The target is a YokE-like PH domain-containing protein from unclassified Acidobacteriota, and the sequence shown may be only one domain of it. The binder is a minibinder of 83 residues.

Target sequence: MVDKKTDMNQTVSCAAGALLDTWSSHSWTEGIQLETIEDMEKLVVRTENSVYEITVICGRTGDILVRGGRFFPEFTEARLAGSSLGGSFLKLRGIYVGFNLEIHFDKRLIITSRVRQISVLLAQDLPLQKKGRNP

Starting binder sequence: SRWRREFERLLREAERLVEEMRRRDPLDPEYRYLKQMAEIIREEVGVDIKKAAIAIELIFEDALLDDEQRRVFQEMLRILRAQ

Predicted starting complex, target first:
């Protein structure tokens, strides 16, 4: 669950405008759009609480195989929806440091803790272990 | 004004096209994104039309639009930029 810190006055008076300002001014440089990754290439995404191993099946649609955290003990077909911050804007099919990662699986929305680090794996860098069991 | 009535007509069409996405796949990330953006555009056009235009520009940067959606959002953006 994401902790919320809400100022009632600010949230009511400027939610849409403030979100747009933040989103439009963000450089989007500390991350990656899935459509720029070749099919079957792999990522390791470390969040505050977990590590996710992701294979990109189709970057344009966000189709992935994912393993990691408590939700994906085995490599599982899912869709990477993108990055968000507290359920706000969804940066479609992107993974960005400082944002939550959102994954759709089995008619559920999985929202991770914030992403801390993203590594693109070359073939020789593939992890040897088959499961991510650590939180 | 006349442009606001035309923009309202286009925004309603955009909202209808986005709602059709829900019926096909309610978990489509494009649907969630476009629904949220349409709500933001509706709010911002009454407050700050430059921000409404920015929201539409973000849609073109971020989302995969079909031809009908693209035409509607393009015309909306054209109207706002003419103001």
């Amino acid at each position: 669950m994401v902790d919320k810190k809400t100022d009632m006055n600010q949230t009511v008076s400027c939610a849409a405008g403030a979100l747009l300002d933040t989103w439009s001014s963000h450089s989007w440089t500390e991350g990656i759009q899935l459509e720029t990754i070749e099919d079957m290439e792999k990522l390791v995404v470390r969040t505050e609480n977990s590590v996710y191993e992701i294979t990109v099946i189709c970057g344009r649609t966000g189709d992935i195989l994912v393993r990691g955290g408590r939700f994906f003990p085995e490599f599982t077909e899912a869709r990477l929806a993108g990055s968000s911050l507290g359920g706000s804007f969804l940066k479609l099919r992107g993974i960005y440091v400082g944002f939550n990662l959102e994954i759709h699986f089995d008619k559920r929305l999985i929202i991770t803790s914030r992403v801390r680090q993203i590594s693109v794996l070359l073939a020789q860098d593939l992890p040897l272990q088959k499961k991510g069991r650590n939180p | 004004s006349r442009w606001r009535r035309e923009f309202e007509r286009l925004l309603r069409e955009a909202e209808r096209l986005v709602e059709e996405m829900r019926r096909r796949d309610p978990l489509d990330p494009e649907y969630r994104y476009l629904k949220q953006m349409a709500e933001i555009i509706r709010e911002e056009v009454g407050v700050d039309i430059k921000k409404a235009a920015i929201a539409i520009e973000l849609i073109f940067e971020d989302a995969l639009l079909d031809d009908e959606q693209r035409r509607v959002f393009q015309e909306m953006l054209r109207i706002l930029r003419a103001q």

Every gain, loss or lack of change described here is a computed estimate, as are the structures; none of it is measured.

The first round starts from the design above, which serves as the current lead. What happens when two prolines go in together, I40P in the middle of helix 2 and A63P in the loop after helix 3?

Result: the pair is predicted to be deleterious, and the lead stays as it was. In the lead, the binder's I40 sits against the target's A16, L20 and F89; P40 only grazes them. P63 trades a light touch on the target's L92 and R93 for contact with E35. Elsewhere, the binder's L58 loses W23 and D62 loses its backbone hydrogen bond to R93. A likely reason is that proline fits poorly inside a helix, though the round does not separate the two substitutions.

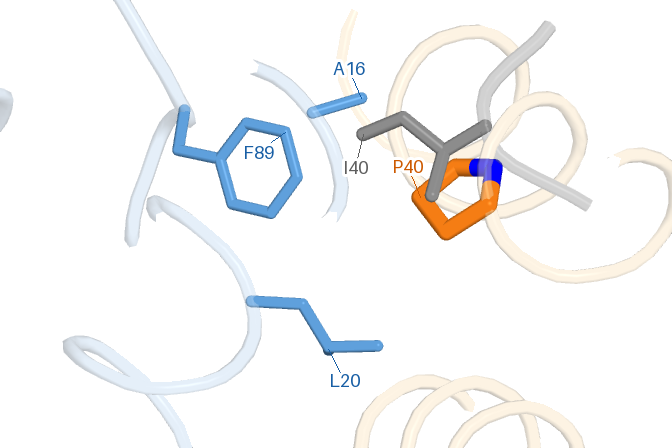
I40P in close-up, with the old side chain in gray, the new one in orange and the target's A16, L20 and F89 in blue. Dashes in these pictures mark polar contacts in a single prediction; the text goes by what most predictions agree on, which may be fewer bonds.

How does the current lead respond to E43R on helix 2, a reversal of charge, combined with L58F on helix 3, a larger and aromatic side chain?

Result: together they are predicted to be deleterious, so neither is kept. E43 barely meets the target's A16, whereas the side chain of R43 hydrogen-bonds to the backbone of S13. L58 rests on the target's W23, but F58 settles on S24 instead. Perhaps the bulkier ring no longer fits against W23, and the new hydrogen bond does not make up for it.

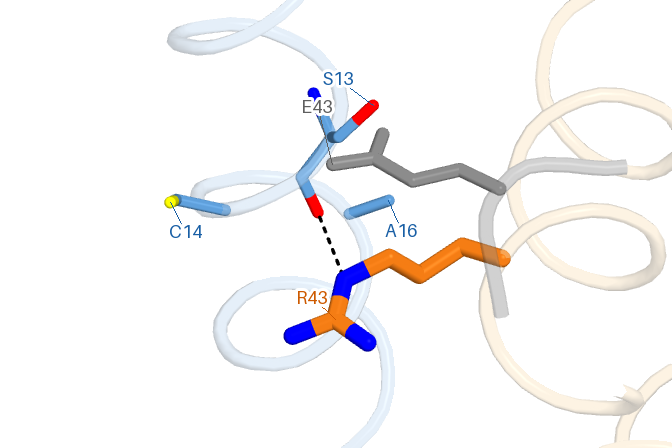
E43R in close-up, with the target's S13, C14 and A16.

What if L27, in the loop before helix 2, becomes polar through L27N, while E44 on helix 2 loses its charge through E44M?

Result: this combination is predicted to be beneficial, and both substitutions are carried forward into a new current lead. N27 keeps the backbone hydrogen bond to the target's H104, and its side chain now hydrogen-bonds to the backbone of K107, where L27 only packed. E44 had a side-chain hydrogen bond to the backbone of G17 and contact with L20; M44 lies against A16 and G17. The gain may come partly from asparagine's amide, which can hydrogen-bond where leucine cannot, but the two effects are not isolated.

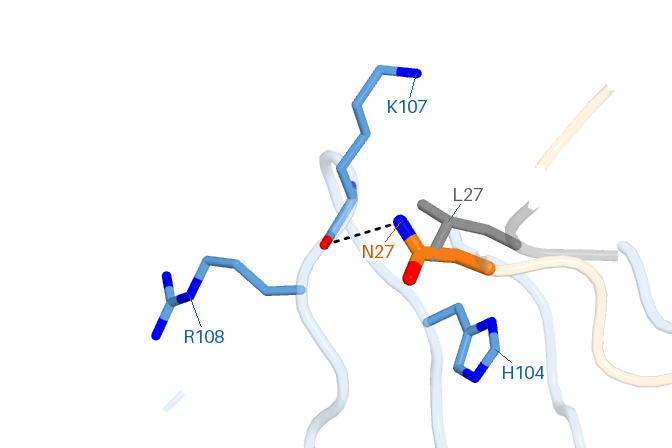
L27N in close-up, with the target's H104, K107 and R108.

Can helix 2 take a polar side chain at the position just changed, M44Q, while the loop residue L64 becomes acidic through L64E?

Result: the pair is predicted to be strongly deleterious, and the lead is unchanged. M44 rests on the target's A16 and G17, while Q44 makes only faint contact with S13, A16, G17 and L20. L64 lies against R60 and R93, yet E64 holds on to nothing steadily. The binder's R32 gains a side-chain hydrogen bond to the backbone of G87, and D28 loses its salt bridge with R79. Polar glutamine probably suits the nonpolar A16 less well than methionine does.

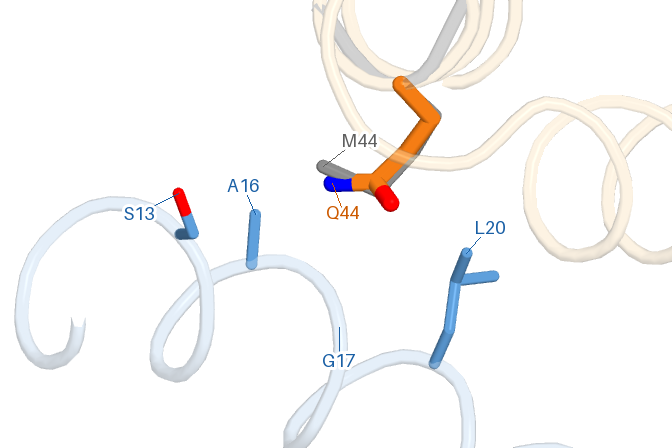
M44Q in close-up, the old binder laid onto the new pose, with the target's S13, A16, G17 and L20.

Is a small trim on helix 3, I54V, tolerated when the loop residue A63 also becomes acidic, A63E?

Result: this round's pair is predicted to be strongly deleterious and goes no further. I54 lightly meets the target's L20 and S24; V54 has no lasting contact, and neither does E63. The binder's R32 gains side-chain hydrogen bonds to the backbone of G87 and S88 and contact with L90. Against that, D28 loses its salt bridge with R79, and D62 loses both its salt bridge with K91 and its backbone hydrogen bond to R93. Valine's shorter side chain may fall short of L20, but that alone hardly accounts for so large a drop.

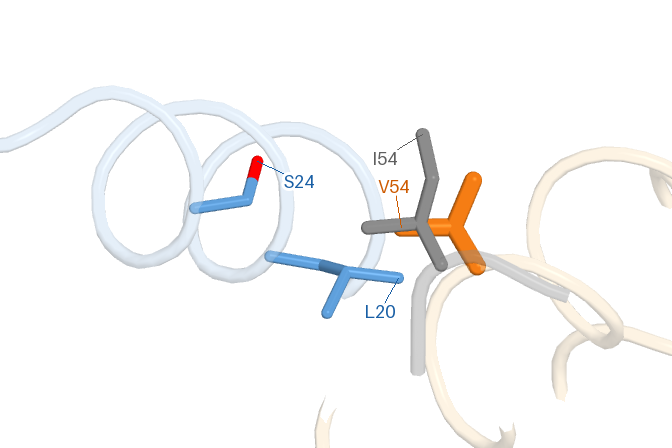
I54V in close-up, with the target's L20 and S24.

What does a large aromatic side chain do at position 43 of helix 2, E43W, if L58 on helix 3 shrinks at the same time, L58V?

Result: the two together are predicted to be deleterious, and the current lead stands. W43 keeps the contact E43 has with the target's A16 and adds S13. V58 still reaches W23 but gives up S24, which L58 also touches. Valine's smaller surface may leave this spot less well filled, though the tryptophan could equally be at fault.

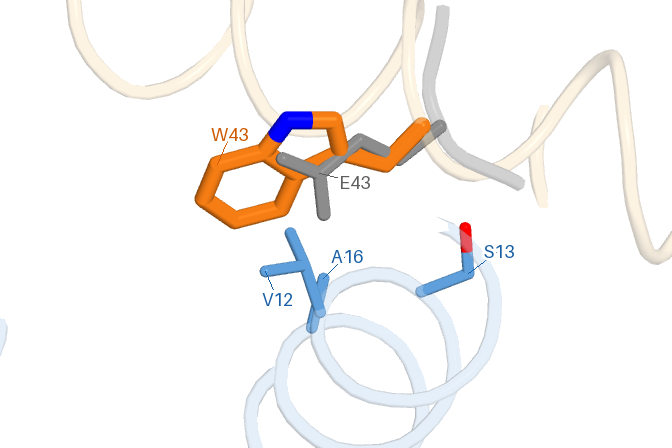
E43W in close-up, with the target's V12, S13 and A16.

How much does one extra carbon matter at the end of helix 3, D62E, with A63S beside it in the loop?

Result: the change is predicted to be neutral, so the lead is not replaced. E62 keeps both links that D62 makes to the target, the salt bridge with K91 and the backbone hydrogen bond to R93. S63 brushes L92 but no longer R93, and the binder's L64 also loses R93. Glutamate carries the same charge as aspartate, which probably explains why the salt bridge survives.

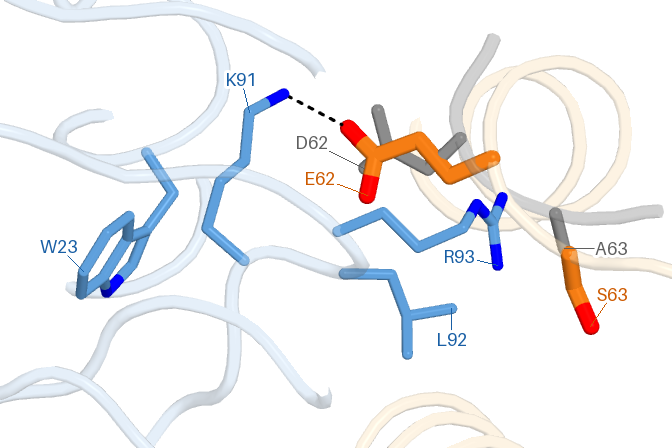
D62E and A63S in close-up, with the target's W23, K91, L92 and R93.

Does histidine serve in place of arginine on helix 2, R32H, when helix 3 also takes a more polar residue, I54T?

Result: this substitution pair is predicted to be deleterious and is dropped. R32 forms a salt bridge with the target's E102, and H32 finds no steady partner. T54 touches S24 faintly and no longer reaches L20. The side chain of the binder's N27 also loses its hydrogen bond to the backbone of K107. Histidine is shorter than arginine and mostly uncharged at neutral pH, so it is probably a poor stand-in opposite E102.

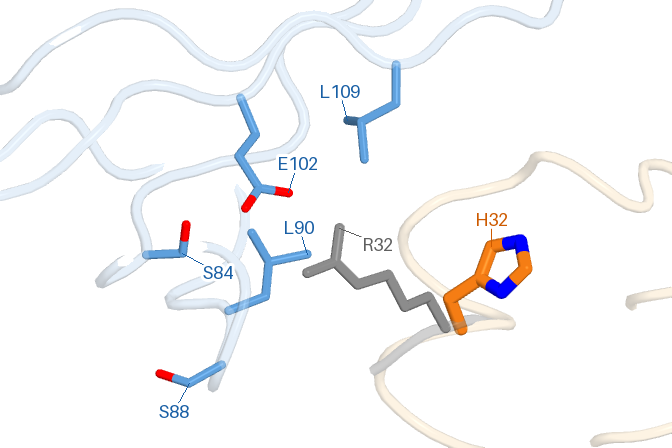
R32H in close-up, with the target's S84, S88, L90, E102 and L109.

What follows if the proline that opens helix 2 is replaced, P29V, and position 43 further along turns basic, E43R?

Result: the effect is predicted to be strongly deleterious, and the lead does not change. P29 lies against the target's R79, A81 and H104. V29 keeps A81 and picks up L92, but loses the other two. R43 still packs against A16, as E43 does. Other binder residues lose ground: D28 its salt bridge with R79, Q36 its contact with F89, and L64 its contact with R93. Valine lacks proline's rigid ring, which may matter where the loop turns into the helix.

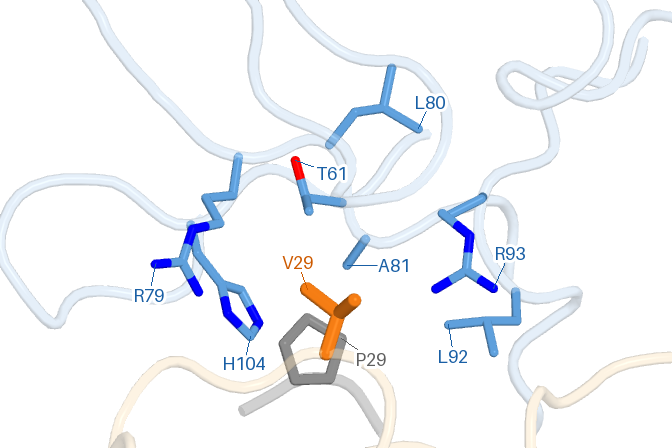
P29V in close-up, with the target's T61, R79, L80, A81, L92, R93 and H104.

Would glutamine, long and polar but uncharged, do at position 32, R32Q, with a tyrosine at position 43, E43Y, on the same helix?

Result: both together are predicted to be deleterious, so the lead is retained. The salt bridge from R32 to the target's E102 disappears, and Q32 merely skims H104. Y43 packs against S13 rather than A16. The binder's Y33 gains F89, while M44 loses G17 and the side chain of N27 loses its hydrogen bond to the backbone of K107. Glutamine has no charge with which to pair with E102, a probable part of the cost.

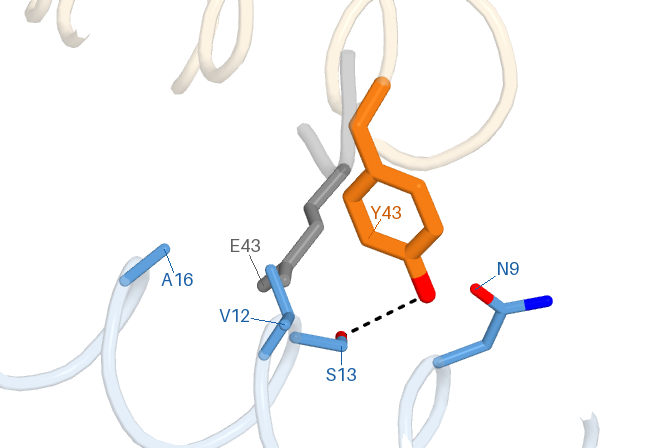
E43Y in close-up, with the target's N9, V12, S13 and A16.

What does M21I on helix 1 do when it is joined by D62E at the end of helix 3?

Result: the pair is predicted to be beneficial, and both substitutions pass into a new current lead. Residue 21 has no steady contact with the target before or after. E62 keeps the salt bridge with K91 but not the backbone hydrogen bond to R93. The binder's P26 now packs against K107, and the side chain of R32 hydrogen-bonds to the backbone of G87 and S88, while P29 loses H104. Any help from M21I is presumably indirect, and the contacts do not show which substitution matters.

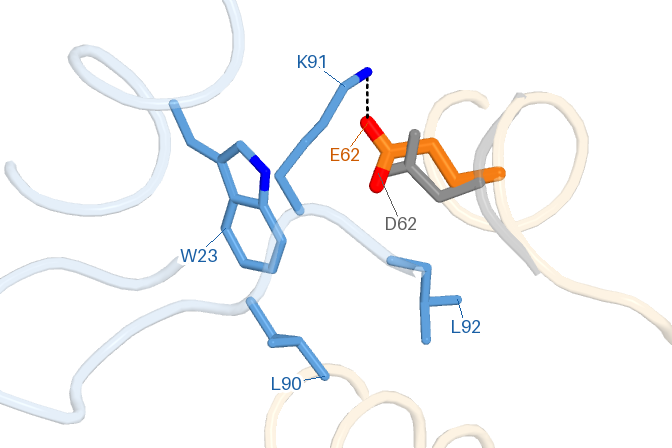
D62E in close-up, with the target's W23, L90, K91 and L92.

Can the current lead absorb two new acidic residues, Q36E on helix 2 and I54E on helix 3?

Result: the outcome is predicted to be neutral, and the lead remains in place. Q36 packs on the target's F89; E36 packs on S88, and its side chain hydrogen-bonds to the backbone of F89. I54 gives up its contact with L20, and E54 ends near D21, which has the same charge. One of the hydrogen bonds from R32 moves from the backbone of S88 to that of F89. The new hydrogen bond at 36 may offset the unfavorable charge at 54.

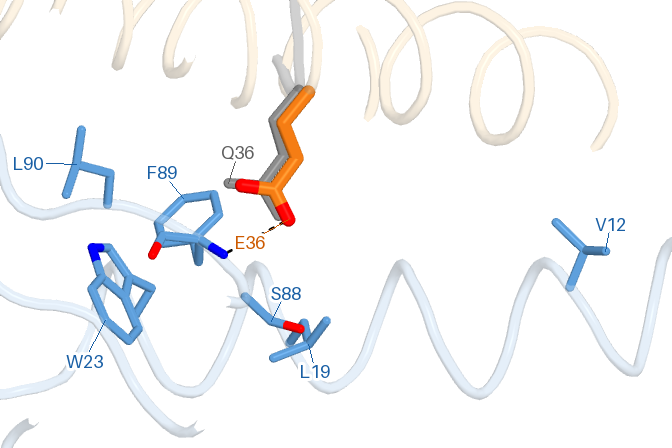
Q36E in close-up, with the target's V12, L19, W23, S88, F89 and L90.

What is the effect of removing a charge from the loop before helix 2, D25Q, while E43 becomes nonpolar, E43M?

Result: the two substitutions are predicted to be strongly deleterious in combination, and neither is adopted. D25 forms a salt bridge with the target's R79; Q25 has no steady contact. M43 packs on V12 and A16, where E43 only lightly meets C14 and A16. The binder's M44 gains S13, and L64 loses R60. Because glutamine is uncharged, the lost pairing with R79 is a plausible cause.

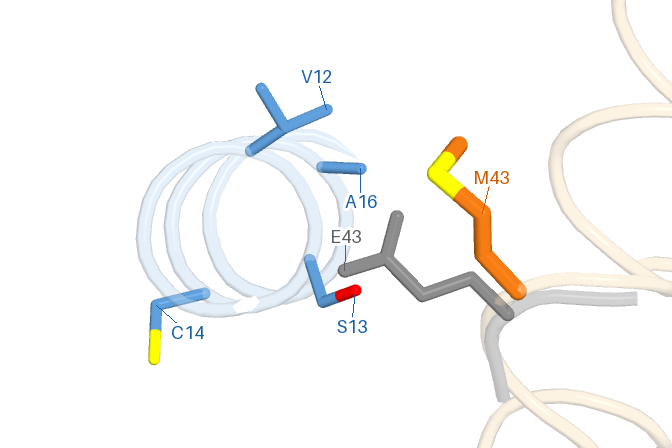
E43M in close-up, with the target's V12, S13, C14 and A16.

Does a long nonpolar side chain work at the end of helix 3, E62M, with Y31N made on helix 2?

Result: the pair is predicted to be strongly deleterious, and the lead is kept. Residue 31 has no steady contact with the target in either version. E62 has a salt bridge with K91; M62 packs on K91 and L92 and makes a backbone hydrogen bond to R93. The binder's whole modelled position shifts, and with it go the salt bridge from D25 to R79, the contact of P26 with K107 and the backbone hydrogen bond from N27 to H104. Methionine cannot pair its charge with K91 because it has none, which may contribute.

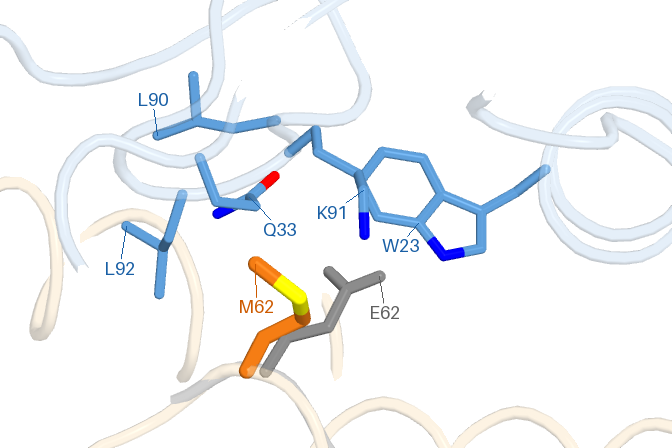
E62M in close-up, with the target's W23, Q33, L90, K91 and L92.

What if an acidic residue on helix 2 becomes nonpolar, E30M, and the loop's L64 becomes basic, L64R?

Result: this round is predicted to be deleterious, so the lead holds. E30 packs on the target's L92 and forms a salt bridge with R93, whereas M30 only brushes L92. L64 rests on R60 and R93; R64 instead brings a like charge close to R60. The binder's E62 gains a hydrogen bond with W23, and I54 loses L20. Charge probably works against the design here, with one attraction removed and one repulsion added.

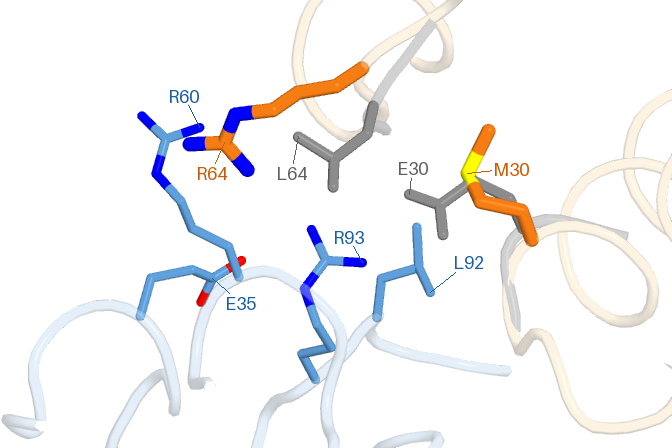
L64R and E30M in close-up, with the target's E35, R60, L92 and R93.

How does the lead fare with two branched nonpolar residues, P29L at the start of helix 2 and E62I at the end of helix 3?

Result: the pair is predicted to be strongly deleterious and is set aside. L29 keeps the contacts of P29 with the target's R79 and A81 and adds R93. I62 packs on W23 and L92 but lacks the salt bridge with K91. In the binder's loop, P26 loses K107, and N27 loses its side-chain hydrogen bond to the backbone of K107 while its backbone hydrogen bond moves from H104 to R79. Extra nonpolar contact seems not to replace the charge pairing lost with E62.

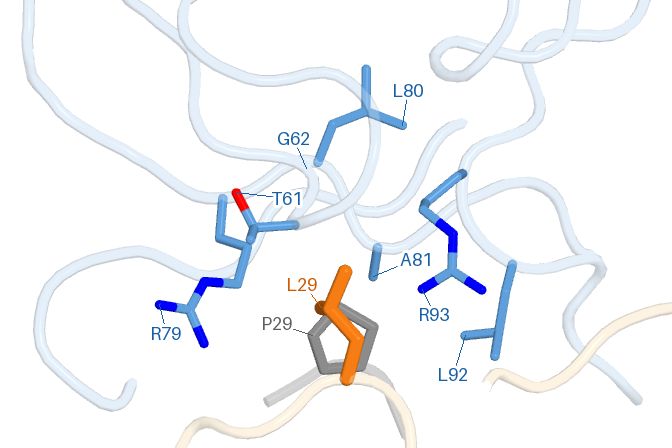
P29L in close-up, with the target's T61, G62, R79, L80, A81, L92 and R93.

Do two conservative substitutions in the binder's loops, D28E and L64M, shift the balance?

Result: they are predicted to be neutral, and the lead is not replaced. D28 lightly meets the target's R79 and H104, while E28 forms a salt bridge with R79. M64 keeps the contact of L64 with R60 but loses R93. The gain at one position may roughly cancel the loss at the other.

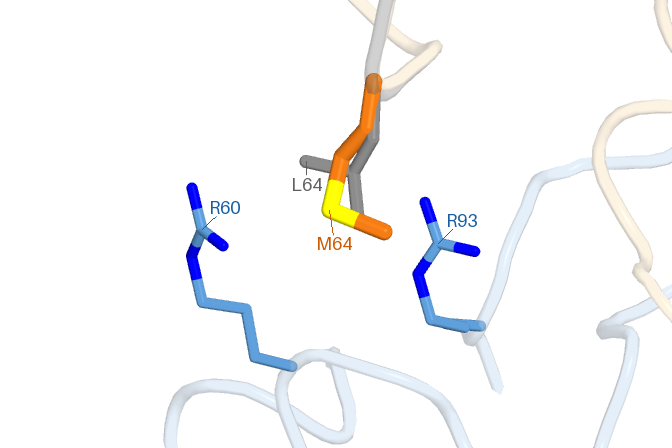
L64M in close-up, with the target's R60 and R93.

What becomes of helix 2 when two neighbors both turn nonpolar, R32F and Y33L?

Result: the double substitution is predicted to be strongly deleterious, and the current lead stays. R32 has a salt bridge with the target's E102, side-chain hydrogen bonds to the backbone of G87 and S88, and contact with L90 and H104; F32 keeps only H104. L33 still packs on L90 and L92, as Y33 does. The binder's Q36 gains S88 and a side-chain hydrogen bond to the backbone of G87, but I54 loses L20 and L64 loses R60 and R93. Phenylalanine has neither the charge nor the hydrogen-bonding groups of arginine, a likely reason for much of the drop.

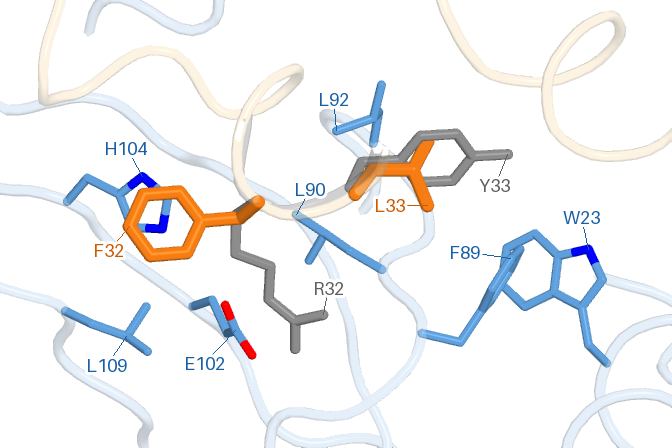
R32F and Y33L in close-up, with the target's W23, F89, L90, L92, E102, H104 and L109.

The best design overall is therefore the lead that carries M21I, L27N, E44M and D62E. It is predicted to be far better than the starting design, with a confidently modelled interface.

Final binder sequence: SRWRREFERLLREAERLVEEIRRRDPNDPEYRYLKQMAEIIREMVGVDIKKAAIAIELIFEEALLDDEQRRVFQEMLRILRAQ

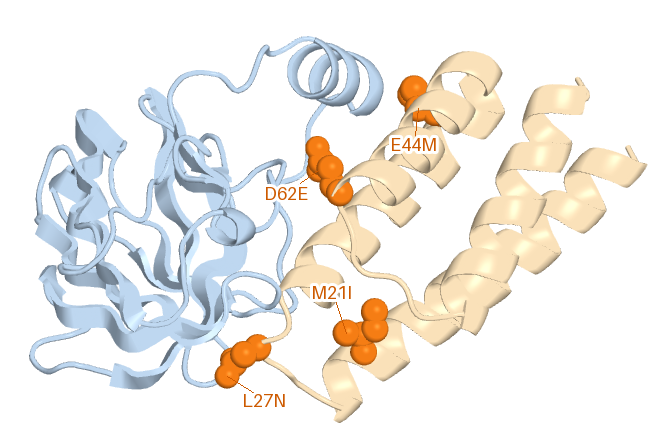
The whole final complex, target in pale blue and binder in pale orange, with the side chains that differ from the start shown as orange spheres.

What, then, does this target want from a binder? The predictions favor charges matched to its own. Acidic side chains suit positions 25, 30 and 62, facing the target's R79, R93 and K91. At 62 either acid keeps the salt bridge, while methionine and isoleucine both appear in strongly deleterious rounds. Arginine suits position 32, near E102 and the backbone of G87 and S88; histidine, glutamine and phenylalanine all fare worse there.

The predictions also favor proline at 29, asparagine at 27, and nonpolar side chains where the target is nonpolar: isoleucine at 40, methionine at 44 and leucine at 58. Position 64 seems to want an uncharged, nonpolar residue beside R60 and R93, since leucine and methionine come out alike while both charged versions come out worse. Position 54 is less clear, because valine and threonine sit in deleterious rounds but glutamate in a neutral one. All five rounds that replace E43 are deleterious, even where the new residue gains contacts, so added contact alone is a poor guide.

The things to avoid are proline within helix 2, the loss of a paired charge, and a like charge placed near R60. Each lesson keeps some doubt, because every round changes two residues at once and no substitution is tested alone.